Q: The target is an aldehyde-activating protein from an unclassified Rhizobacter.

Target sequence: MHQGSCHCGAVRLTLPSTPEVATDCNCSLCRRIGGPWVYFEFGTVTIEGHPGSTEAYVQGDKTLRTIRCRHCGCVTHWEPIDVKAGARHGVHLGNFDPRLIASVRVRKFDGADTWKFLDE

Starting nanobody, numbered sequentially: QVQLQESGGGLVQPGGSLRLSCAASGSIAGMEYVGWYRQPPGKQREWVATILSSGSTNYADSVKGRFAISRDNAKNTVYLQMNDLKPEDTAVYYCNAYNTDDDSWGQGTQVTVSS

Here is the predicted structure of the unmutated complex.
């Protein structure tokens, strides 16, 4: 089990499995908040302290809520606004042990312009 | 905040079956997801199964094919059918219901799989 948290510990995350691939997105929001992101089916990541200790940010096409700890400001994850079959959410790996990030294949994604992976 | 109460746990032999129920004090139709988690002895709580508001289901690899989650919105109840139980399924099982305003957990029900 891989566990992570925001800096102050108020929001804690447990992944349902070991991620194999993470996404490094260059869009306007992601270049400010960092990454990389791993994705899981919505409702499969254990998140303690959310929604009670978190705030949401909604922008762009308004399909996502980007979630941050309201105490220390760390972005922990995002979740879908429209919960449909196959809905996923993203987990910010900056909240986990750097050894996990080092062990995961990171793919660069051009979210700013082409919406394509840059390693193809 | 919705109140959740699990039932249906107990002692069962390997290969046996149990059906857990999670009764909610209010409507679960507005919850973005409901699910089951478990905490094995001496271990961290781990995800088991989730059913989204759309009806879509997902399962942890360790239970896939053996467990089935369902919900009855009219009765405000979530179920976990557990078949072919194994000693490693021994845990306290928790029901969870989530939306952006409410992350509710039950008190847990003990499942023990032992010969």

A: All structures and outcomes here come from a prediction model, and real binding may differ.

Q: Round one is E32L in the nanobody's CDR1. The glutamate lies against target F42 and V83 and forms a salt bridge with R65, close to the acidic E79. What happens?

A: The modelled interface improves greatly, and this becomes the baseline. Leucine keeps the F42 and V83 contacts, while nanobody Y98 gains one with target E79. Removing charge repulsion beside a hydrophobic patch probably outweighs losing both the salt bridge and nanobody Y37's hydrogen bond to the target's G43 backbone.

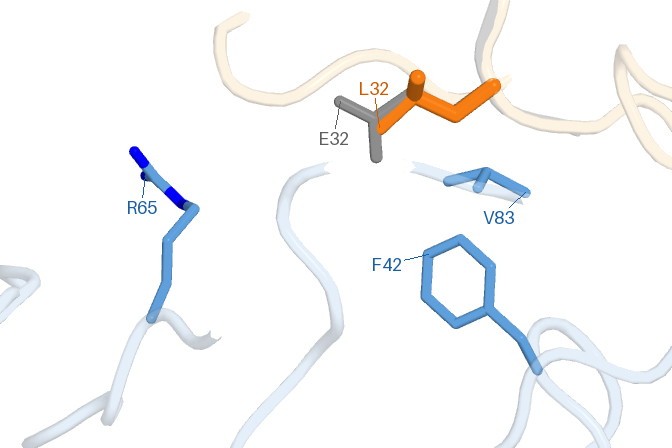
E32L beside target F42, R65 and V83, with the old side chain gray, the new one orange and target residues blue. Here and below, any dashes link polar atoms that lie close in one sampled model; the text goes by what most predictions agree on, which may be fewer bonds.

Q: What about S53I in CDR2, where serine only grazes target V83?

A: It is a better predicted binder and is carried forward. Isoleucine rests against V83, probably adding hydrophobic contact that serine cannot supply.

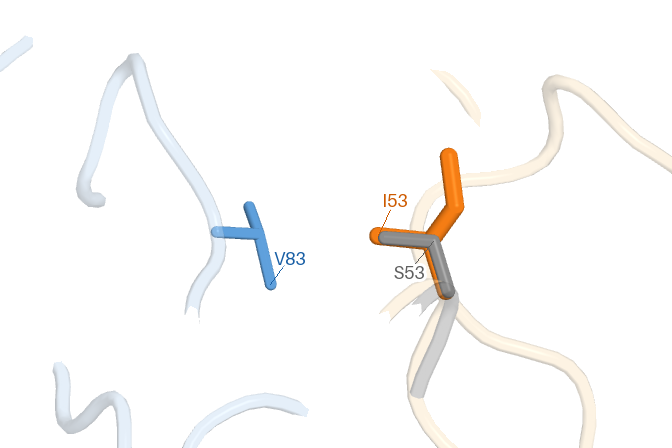
S53I near target V83.

Q: In CDR3, T100 leans on target R65. What does T100Y do?

A: It is far less likely to bind, by the model, and is dropped. No reliable pose emerges, so there are no contacts to explain why.

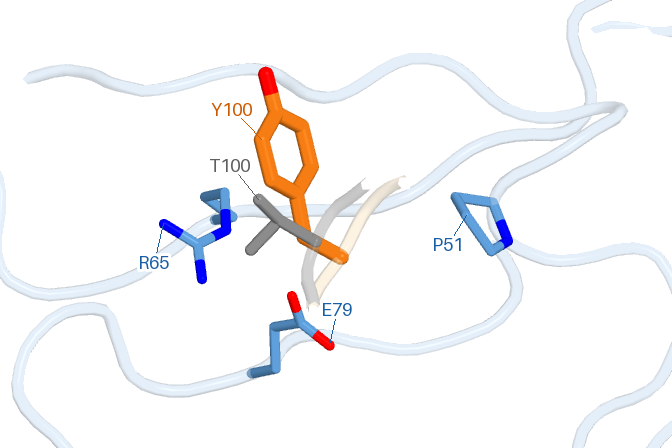
T100Y overlaid on the earlier pose, with target P51, R65 and E79.

Q: L52 in CDR2 covers target F42 and V83. What follows from L52N?

A: The result is a far poorer predicted binder, so leucine stays. The model settles on no convincing pose, but a polar amide is probably a poor partner for these two hydrophobic side chains.

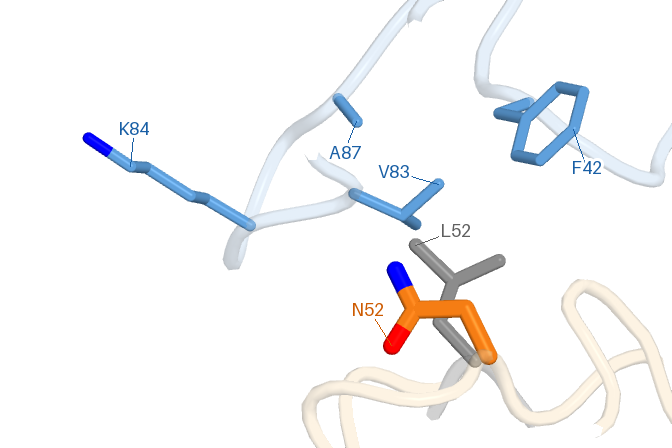
L52N overlaid on the earlier pose, with target F42, V83, K84 and A87.

Q: And T100Y+D103M? Besides the threonine on target R65, this replaces a CDR3 aspartate at the fringe of target I47, H50 and P51.

A: The pair is expected to be a stronger binder and joins the baseline. Y100 contacts target R65 and E79 and hydrogen-bonds to the backbone of P80 and I81, while nanobody Y98 picks up P51. M103 stays peripheral, yet the tyrosine fares badly without it, so the benefit of Y100 may depend on removing the charge at 103.

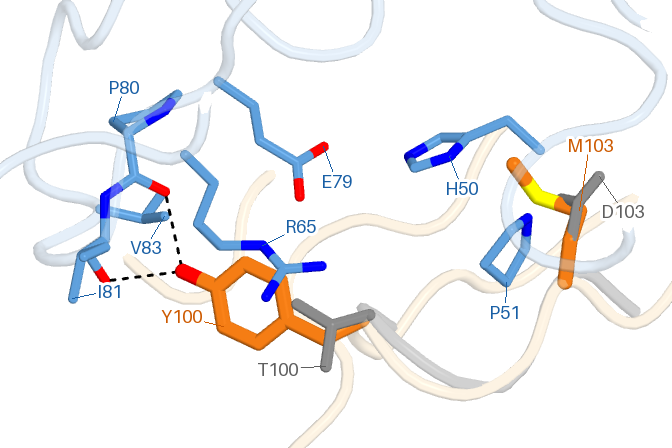
T100Y+D103M with target H50, P51, R65, E79, P80, I81 and V83.

Q: I53 sits against target V83. How does I53Y fare?

A: It is a poorer predicted binder, so isoleucine stays. Tyrosine hardly reaches V83, suggesting that a compact aliphatic group fits better than a long, flat ring.

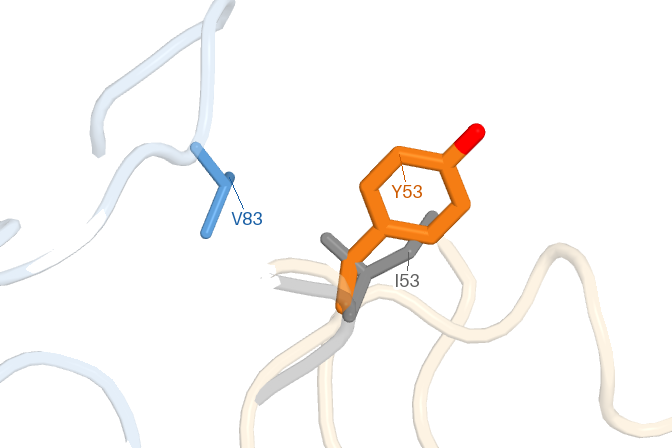
I53Y near target V83.

Q: Next is Y100T+M103E. The tyrosine engages target R65, E79, P80 and I81, and the methionine skims I47, H50 and P51.

A: The modelled interface deteriorates sharply, and neither mutation is kept. T100 retains only R65, and E103 remains at the margin. Lost hydrogen bonds and the added charge could both contribute, but this round cannot separate them.

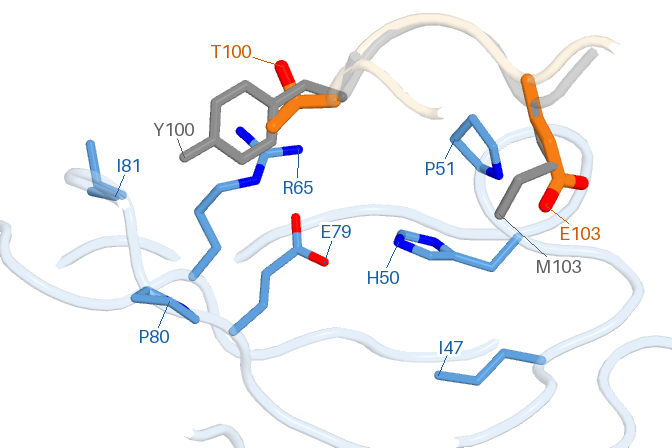
Y100T+M103E with target I47, H50, P51, R65, E79, P80 and I81.

Q: What about M103E alone, at that same edge by target I47, H50 and P51?

A: This is expected to be a much weaker binder and is set aside. The model cannot place it with confidence. Both aspartate and glutamate at 103 fare badly alongside Y100, which points to the negative charge, though the slight contacts there reveal no mechanism.

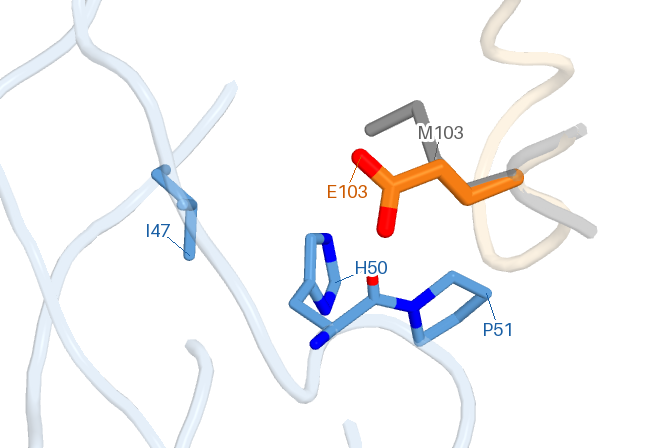
M103E overlaid on the earlier pose, with target I47, H50 and P51.

Q: N58 in CDR2 lies against target E41 and T44. What comes of N58Q?

A: By the model, binding becomes far less likely, so asparagine stays. There is no dependable pose to inspect, but the same amide on a longer side chain may not fit.

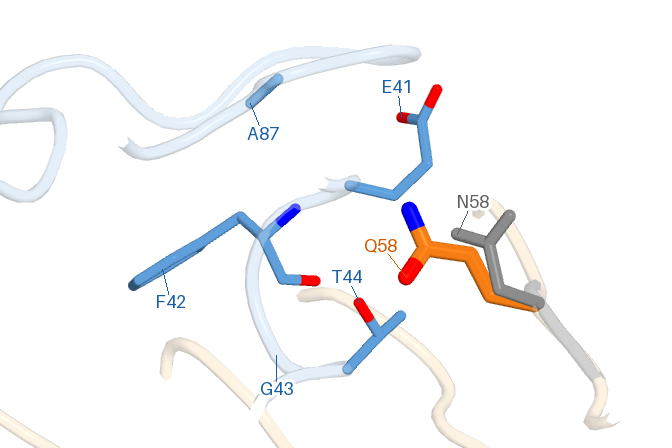
N58Q overlaid on the earlier pose, with target E41, F42, G43, T44 and A87.

Q: And N58G, which removes that side chain from between target E41 and T44?

A: Glycine makes a poorer predicted binder and is not kept. It loses T44 and scarcely meets E41, although nanobody Y37 regains its hydrogen bond to target G43. With glutamine also disfavored, asparagine's length seems well matched to the site.

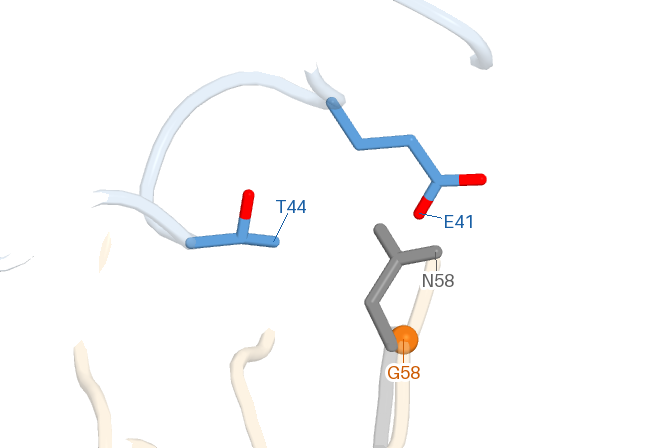
N58G with target E41 and T44.

Q: L32 now rests on target F42. What does the reversal L32E do?

A: The modelled interface deteriorates, and leucine remains. Glutamate touches V83 but sits near the like-charged E79, without recovering its salt bridge. Nanobody Y100 also loses its E79 contact and its hydrogen bonds to P80 and I81, so the charge may unsettle CDR3 too.

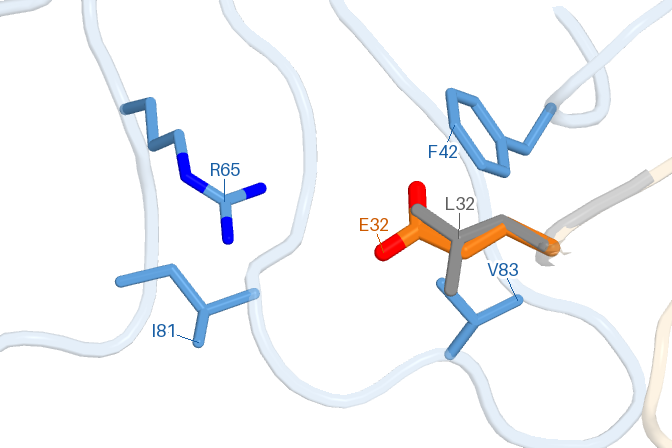
L32E with target F42, R65, I81 and V83.

Q: Y98 in CDR3 contacts target F42, H50, P51 and E79, hydrogen-bonding to H50 and E79. How about Y98W?

A: It is a far poorer predicted binder and is discarded. No trustworthy pose is found. Tryptophan is bulkier and lacks the hydroxyl, so it probably cannot reproduce tyrosine's fit and hydrogen bonds.

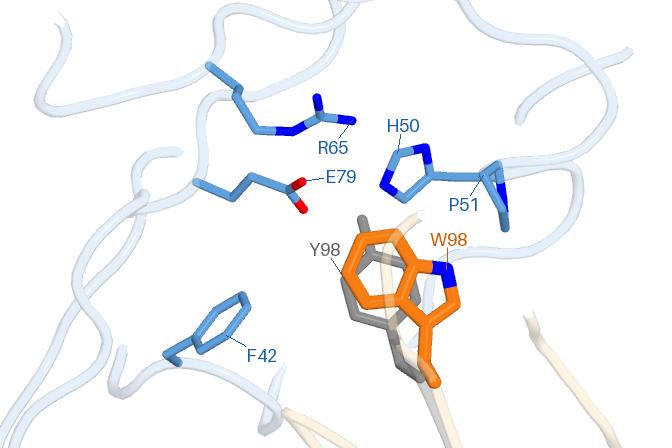
Y98W overlaid on the earlier pose, with target F42, H50, P51, R65 and E79.

Q: What does L32I do to the leucine's site on target F42?

A: Predicted binding is about the same, and the baseline stands. Isoleucine also meets F42, though nanobody Y98 loses its own contact there. Either aliphatic shape appears to serve.

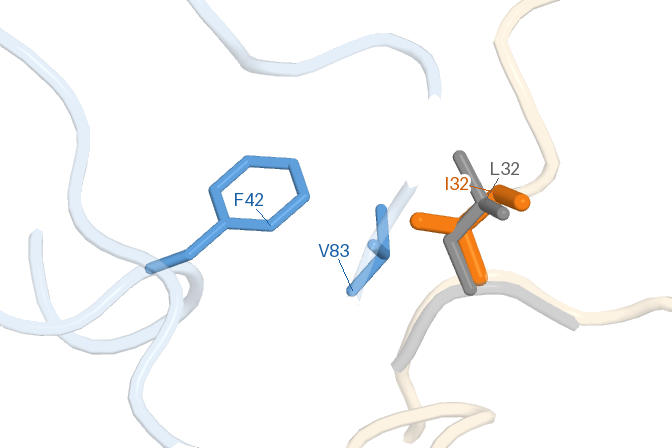
L32I with target F42 and V83.

Q: And M103I, where methionine brushes target I47, H50 and P51?

A: The modelled interface is essentially as good as before, so methionine stays. Isoleucine makes firmer contact with P51 to no clear benefit, suggesting that being uncharged matters more here than shape.

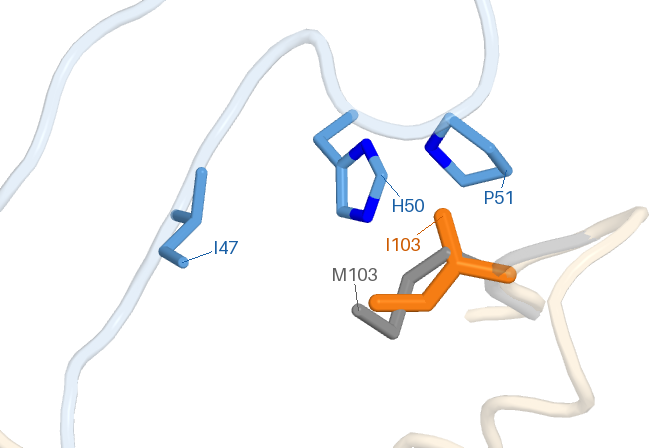
M103I with target I47, H50 and P51.

Q: D101 in CDR3 has only glancing contact with target P51. What about D101S?

A: It is about as likely to bind, by the model, and is not adopted. Serine is just as peripheral, so this acid seems to matter little.

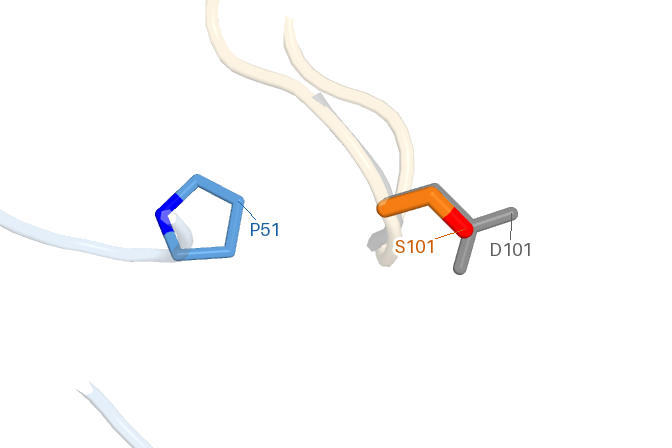
D101S near target P51.

Q: S56 in CDR2 just skirts target A85 and G86. How does S56N fare?

A: Expected binding strength hardly moves, leaving the baseline as it is. Asparagine settles against A85, but a small contact on this loop apparently adds little.

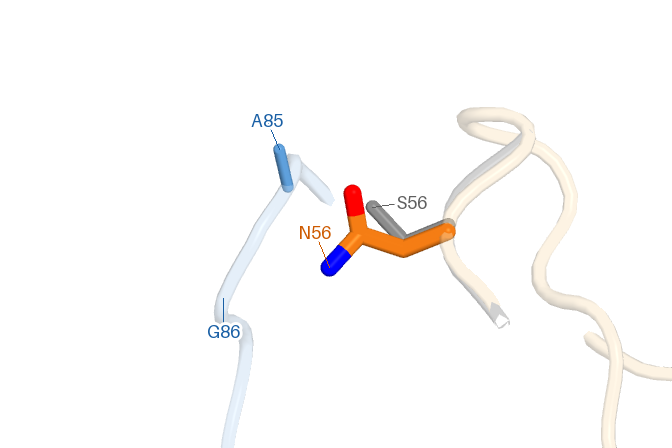
S56N with target A85 and G86.

Q: What of Y98R, replacing the ring that touches target F42 and P51 and hydrogen-bonds to H50 and E79?

A: A much weaker binder is expected, and tyrosine stays. Arginine keeps a hydrogen bond to H50 and forms a salt bridge with E79, but gives up the ring's packing and puts positive charge near target R65. Nanobody Y100 also loses its E79 contact. The salt bridge presumably cannot repay those costs.

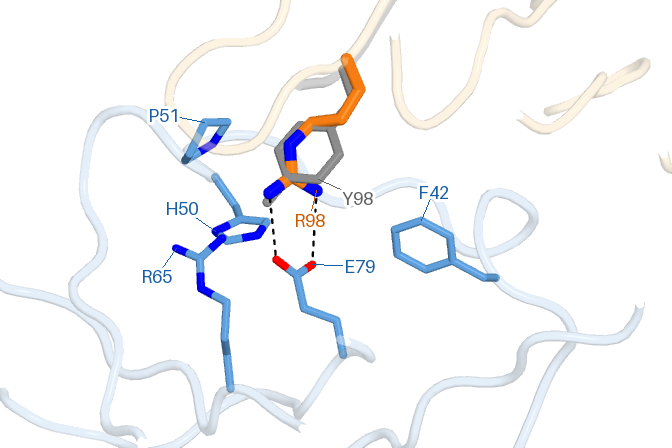
Y98R with target F42, H50, P51, R65 and E79.

Q: Which design is best overall?

A: The one carrying E32L+S53I+T100Y+D103M, a far better predicted binder than the start, with a confidently modelled interface.

Its sequence: QVQLQESGGGLVQPGGSLRLSCAASGSIAGMLYVGWYRQPPGKQREWVATILISGSTNYADSVKGRFAISRDNAKNTVYLQMNDLKPEDTAVYYCNAYNYDDMSWGQGTQVTVSS

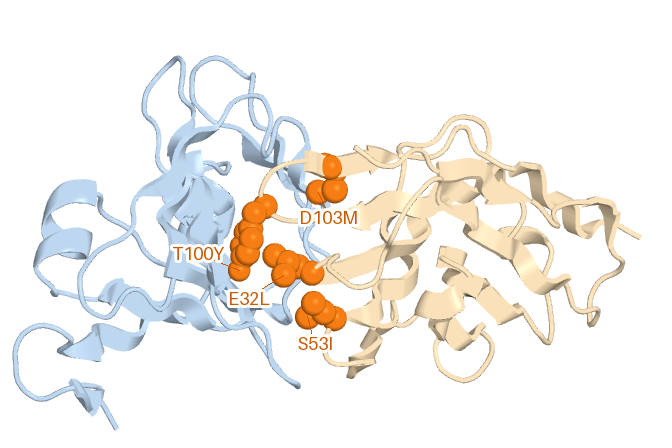
The final complex, with the target pale blue, the nanobody pale orange and side chains that differ from the start as orange spheres.

Q: What does this target want from a binder?

A: The predictions favor hydrophobic cover over target F42 and V83, with leucine or isoleucine at nanobody position 32, leucine at 52 and isoleucine at 53. Nanobody Y33 also lies against F42.

They also favor tyrosine at 98, hydrogen-bonding to target H50 and E79, and tyrosine at 100, reaching the backbone of P80 and I81, provided 103 is an uncharged residue such as methionine or isoleucine. Asparagine suits position 58, against target E41 and T44, while 56 and 101 tolerate the swaps tried.

They disfavor acids at 32 and 103, a polar amide at 52, tyrosine at 53, glutamine or glycine at 58, and tryptophan or arginine at 98. Near target R65 and E79, where opposite charges lie close together, well-fitting neutral side chains fare better in the model than those offering a salt bridge.